The target is a bacterial DUF4911 domain-containing protein.

Target sequence: MSLRHGSSPGNDVNAGKDMSREATVLFCCHLAPRNICLLRFLLEGYDGLATMTTVSAAAGLVYCLASGGQGESLRRLLEDFSAEGLIYSFVRVNAFELRRCLLN

Starting binder sequence: SEAERLLRELDEVIPELGIESELAARLISLLRRLVEQGPSGRRIFRYLVAIYRYLRRAKEEGISEEEKVERLEQLIEHLSRVVRRRSQ

All structures and binding effects described here are predicted by computation, not measured.

## Trial 1: H78Y

H78Y, in the binder's fourth helix, reduces predicted binding. In the starting design, which serves as the reference, H78 rests against target L38, E84 and L86. The tyrosine variant has no reliable pose, so its contacts cannot be compared. The larger ring may fit poorly in this arrangement, and the edit is dropped.

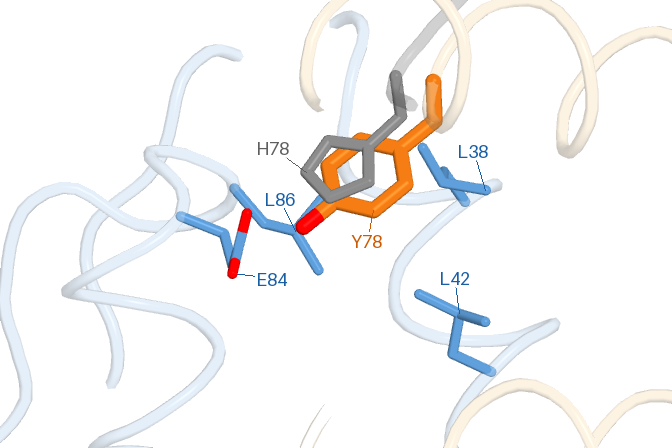
H78Y beside target L38, L42, E84 and L86, with the old side chain in gray, the new one in orange and target residues in blue. Here and below, any dashes link polar atoms that lie close in one sampled model; some don't hold up in repeat predictions, and the text doesn't count them.

## Trial 2: E77N/R85H

Predicted affinity is lower with E77N/R85H. Both positions lie in binder helix 4, where E77 makes no lasting contact with the target and R85 only grazes target E84 and G85. The variant cannot be placed with confidence, and such sparse contacts do not explain the loss. Neither edit is kept.

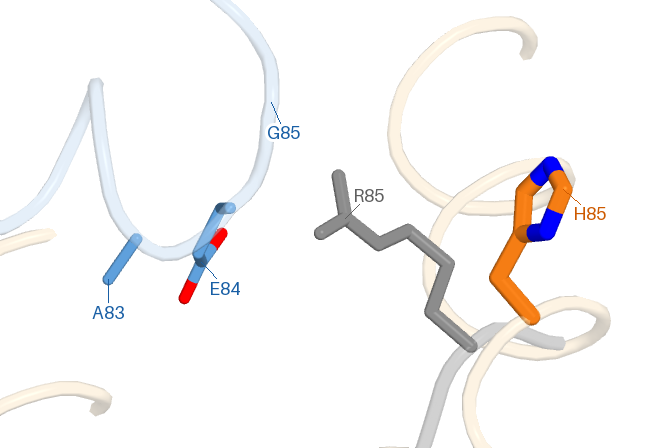
R85H near target A83, E84 and G85.

## Trial 3: V82I

V82I is predicted to weaken binding. Binder V82, in helix 4, leans on target E84. Isoleucine adds just one carbon, yet no dependable pose emerges, which suggests that extra bulk is awkward here. Valine stays.

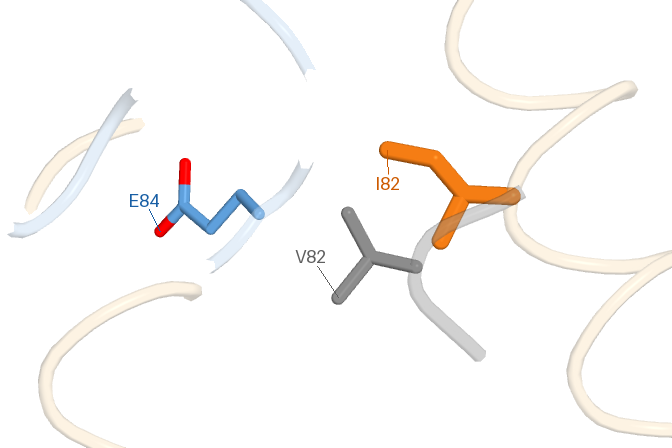
V82I next to target E84.

## Trial 4: R46N

With R46N, in binder helix 3, predicted binding is improved. The arginine packs against target Y46 and L77, makes a backbone hydrogen bond with that tyrosine and forms a salt bridge with target D80. It also sits near the like charge of target R76. The shorter, neutral asparagine lies against target G45 and Y46.

The pose shifts as well. Binder R43 gains packing on target L77 and a salt bridge to target E84, and binder V49 reaches target G45. Binder Y47 and R53 lose their packing on target E84 and G45, respectively. Relief of charge repulsion and a better seat for helix 3 may outweigh the lost salt bridge. This variant becomes the reference.

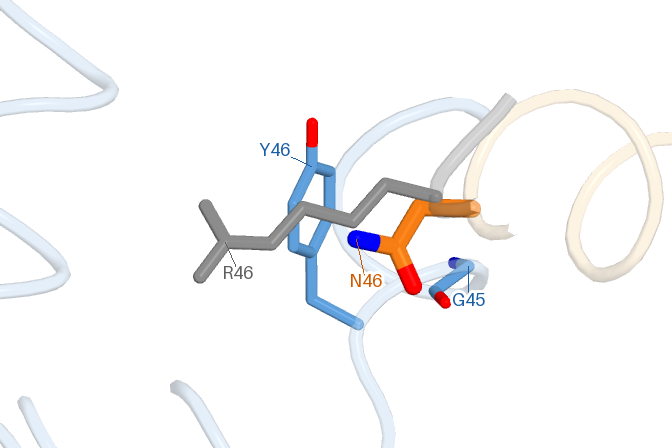
R46N at target G45 and Y46, with the old binder superimposed on the new pose.

## Trial 5: N46R/Q74V

N46R/Q74V is predicted to weaken binding greatly. One edit restores the long, charged side chain beside target G45 and Y46. The other removes binder Q74's hydrogen bond from helix 4 to the target backbone at R34, a bond that a valine side chain cannot make. Either could account for the lack of a reliable pose, and both are discarded.

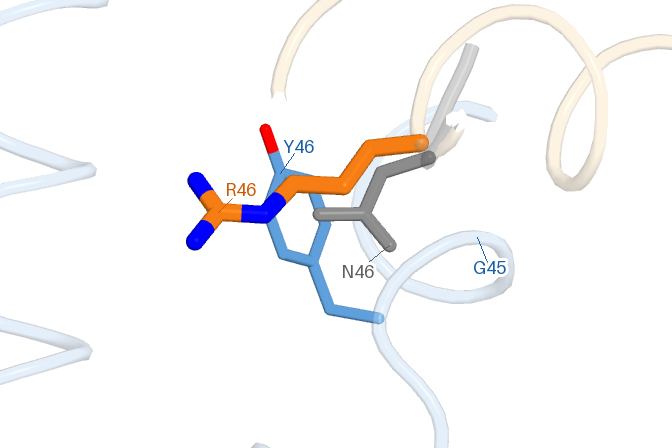
N46R beside target G45 and Y46, with the variant overlaid on the reference pose.

## Trial 6: R53G/R57Y

Predicted affinity is much lower after R53G/R57Y. These helix 3 arginines face an acidic patch on the target. Binder R53 packs and pairs with target D47 and hydrogen-bonds to the backbone of target E44, while binder R57 forms a salt bridge with E44. Removing both charges plausibly undoes this attachment, and glycine may also loosen the helix. The variant has no well-defined placement, and both arginines stay.

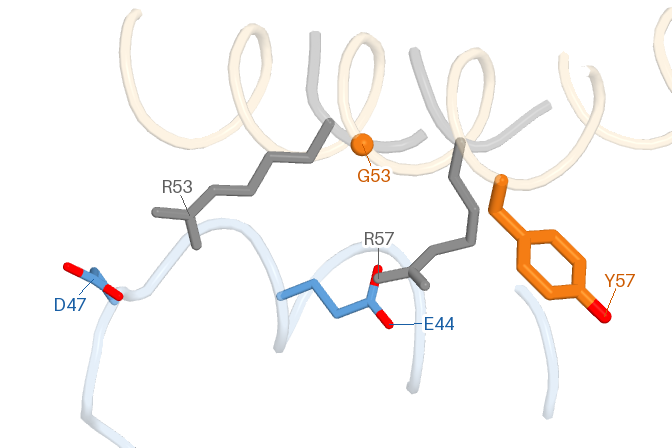
R53G and R57Y near target E44 and D47, with the variant overlaid on the reference pose.

## Trial 7: Q37G

Q37G sharply reduces predicted binding. Binder Q37 sits in helix 2 without any regular contact with the target, so contacts do not explain why the pose becomes uncertain. Glycine has a low helix propensity and may unsettle the binder's own fold. The edit is set aside.

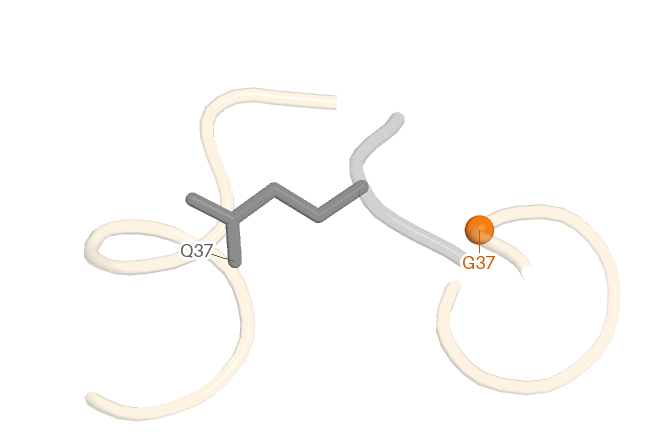
Q37G, with no target residue near enough to be shown.

## Trial 8: H78Y/V82F

For H78Y/V82F, predicted binding is reduced. In the reference, binder H78 touches target L38 and E84 and hydrogen-bonds to E84. Y78 instead lies against the target leucines L38, L42 and L86, without that bond, while binder F82 takes over valine's contact with E84. Elsewhere, binder R43 loses its packing on target L77, and binder R85 its packing on target E84.

The added hydrophobic contact apparently does not repay these losses. Two large rings one helical turn apart may crowd the site. The reference stands.

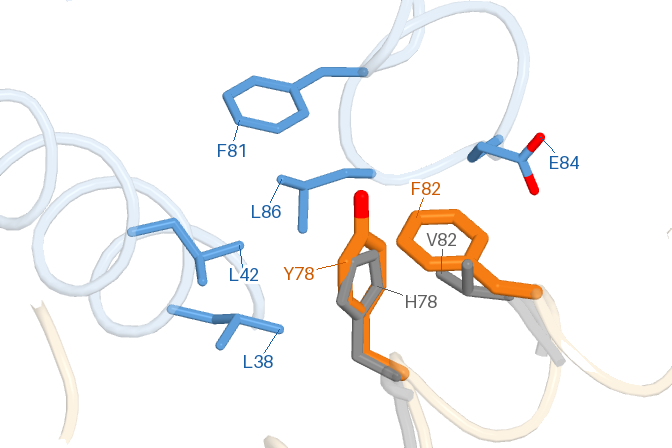
H78Y and V82F among target L38, L42, F81, E84 and L86, with the old binder superimposed on the new pose.

## Trial 9: N46F/R57S

A large drop in predicted affinity follows N46F/R57S. Phenylalanine puts a bulky ring where binder N46 meets target G45 and Y46, and serine cannot replace binder R57's salt bridge to target E44. No trustworthy pose results, and the two effects cannot be separated. Neither edit is carried forward.

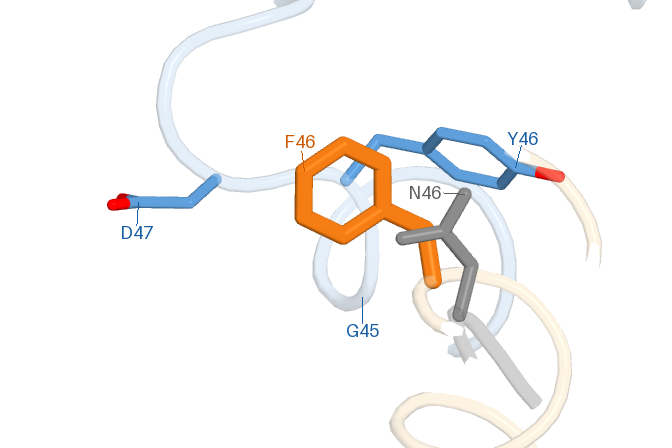
N46F near target G45, Y46 and D47.

## Trial 10: V82F

On its own, V82F is predicted to weaken binding severely. Valine's compact contact with target E84 gives way to a variant that cannot be reliably positioned. As with isoleucine, a larger side chain seems to suit binder position 82 poorly. This also makes F82 a plausible contributor to the loss in trial 8. Valine is retained.

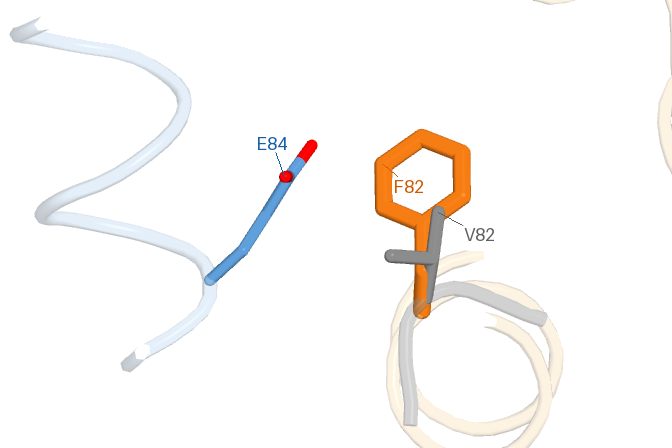
V82F beside target E84, with the variant overlaid on the reference pose.

## Trial 11: R57K

With R57K, predicted affinity is far lower. Lysine preserves the positive charge that binder R57 offers target E44, yet the pose becomes uncertain. Charge alone therefore seems insufficient. Arginine's longer reach and its flat guanidinium group, which can donate several hydrogen bonds, may be what matters. The reference keeps R57.

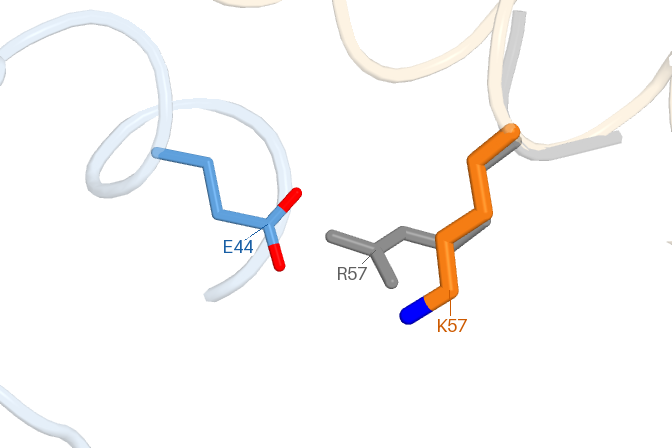
R57K facing target E44, with the variant overlaid on the reference pose.

## Trial 12: H78Y/R86N

H78Y/R86N is predicted to strengthen binding. Binder Y78 keeps histidine's packing on target L38 and E84 and its hydrogen bond to E84, and it adds contacts with target L42 and L86. Binder position 86, late in helix 4, has no persistent target contact as either residue.

Tyrosine plausibly suits this site by offering a ring to the leucines and a hydroxyl to the glutamate. However, H78Y alone lowered predicted affinity in the starting design and is not isolated here, so the gain belongs to the pair in this background. Both edits enter the reference.

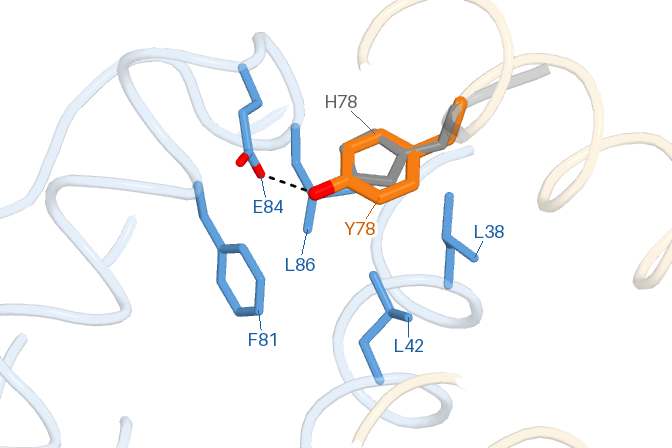
H78Y among target L38, L42, F81, E84 and L86.

## Trial 13: R57F

Predicted binding is greatly reduced by R57F. The salt bridge to target E44 disappears, and the phenylalanine finds no stable partner on the target. Binder V49 also loses target G45, binder R53 loses its salt bridge with target D47, and binder R71 loses target F41. The arginine thus appears to steady its neighborhood in this pose, and it stays.

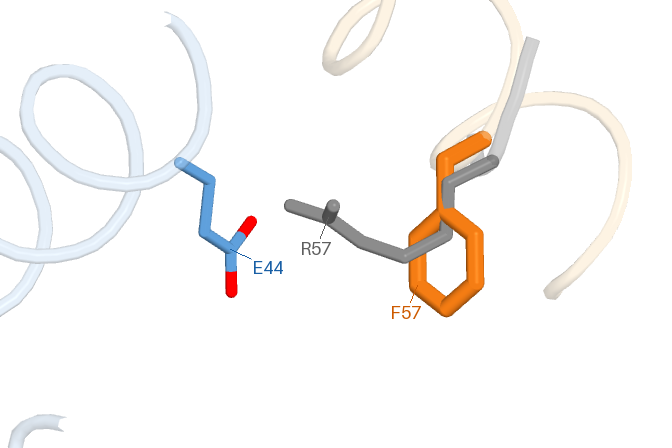
R57F near target E44.

## Trial 14: N46R

The reversion N46R leaves predicted affinity much lower. Binder N46's packing against target G45 and Y46 is exchanged for an unresolved pose. This single edit supports the lesson of trial 4: arginine's length, or its charge near target R76, probably suits the site poorly. Asparagine remains.

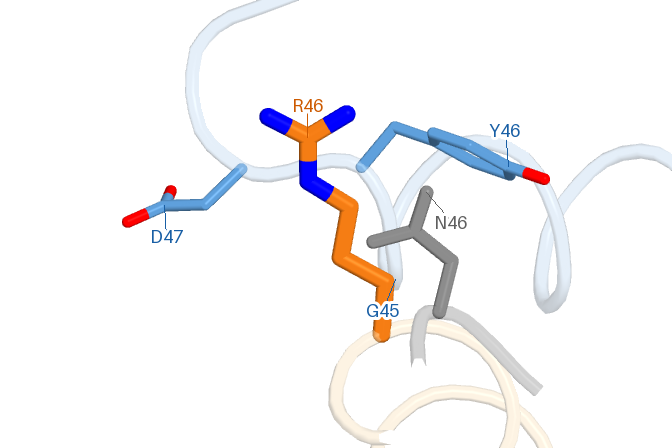
N46R near target G45, Y46 and D47.

## Trial 15: A58I/I63L

With A58I/I63L, predicted binding is greatly improved. Binder position 58 is in helix 3 and position 63 is in the following loop, and neither holds a contact with the target before or after the change.

The pose nevertheless shifts. Binder Y47 gains a hydrogen bond to target E84, binder A50 meets target L42, and binder R53 packs against target F41. Binder V49 and I51 lose their contacts with target G45 and F41, respectively, and R53 gives up its hydrogen bond to the target backbone at E44. Altered packing inside the binder may present helix 3 more favorably, though neither edit can be credited alone. The pair is adopted into the reference.

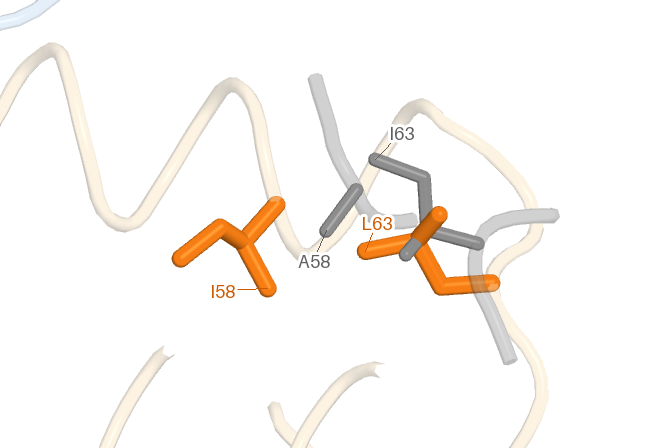
A58I and I63L, with the old binder superimposed on the new pose and no target residue near enough to be shown.

## Trial 16: R53G/V82F

R53G/V82F is predicted to weaken binding substantially. In the reference, binder R53 lies against target F41 and forms a salt bridge with target E44, whereas glycine only brushes target G45. Binder F82 leaves valine's contact with target E84 for target L38 and L86, and the binder adopts a different pose. The lost arginine and the added bulk could both contribute. Neither edit is kept.

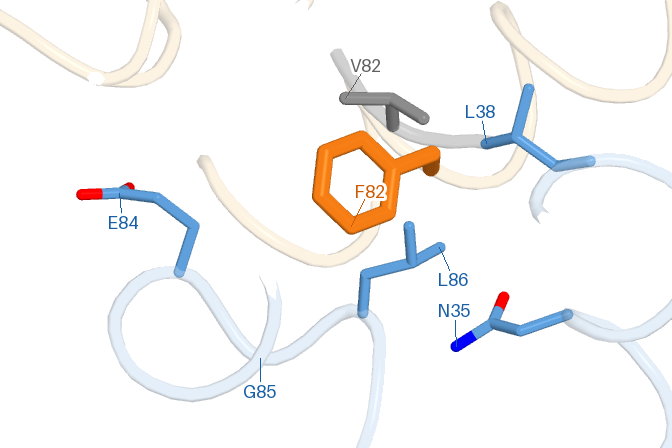
V82F near target N35, L38, E84, G85 and L86, with the old binder superimposed on the new pose.

## What the predictions favor

The best design overall is that of trial 15, carrying R46N/A58I/I63L/H78Y/R86N. Its predicted affinity is much higher than that of the starting design, and its interface is modelled with confidence.

Final binder sequence: SEAERLLRELDEVIPELGIESELAARLISLLRRLVEQGPSGRRIFNYLVAIYRYLRRIKEEGLSEEEKVERLEQLIEYLSRVVRRNSQ

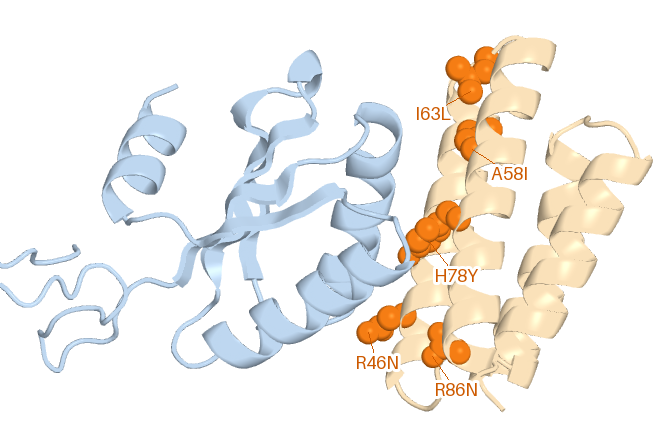
The whole final complex, with the target in pale blue, the binder in pale orange and side chains that differ from the start as orange spheres.

The predictions favor a binder whose helices 3 and 4 cover the target's hydrophobic patch of C37, L38, F41, L42 and L86 with aromatic and small nonpolar side chains. Binder Y54 lies on C37, L38 and F41, A50 on F41 and L42, Y47 on L42, and Y78 on L38 and L86. The hydroxyl groups of binder Y47 and Y78 suit target E84, to which both residues hydrogen-bond.

Around this patch, arginines meet the target's acidic residues. Binder R43 pairs with D80 and E84, R85 with D80, and R53 with E44. Binder R57, which pairs with target E44 in earlier poses, ends up against target C37. Neutral amides serve at the edges, with binder N46 hydrogen-bonding to the target backbone at G45 and binder Q74 to target R34.

The predictions disfavor arginine at binder position 46, anything tried that is larger than valine at 82, and replacement of R57, even by lysine. Every variant with glycine in a helix also fares poorly. Positions away from the interface deserve attention too, since the large predicted gain comes from I58 and L63 together, neither of which makes a steady contact with the target.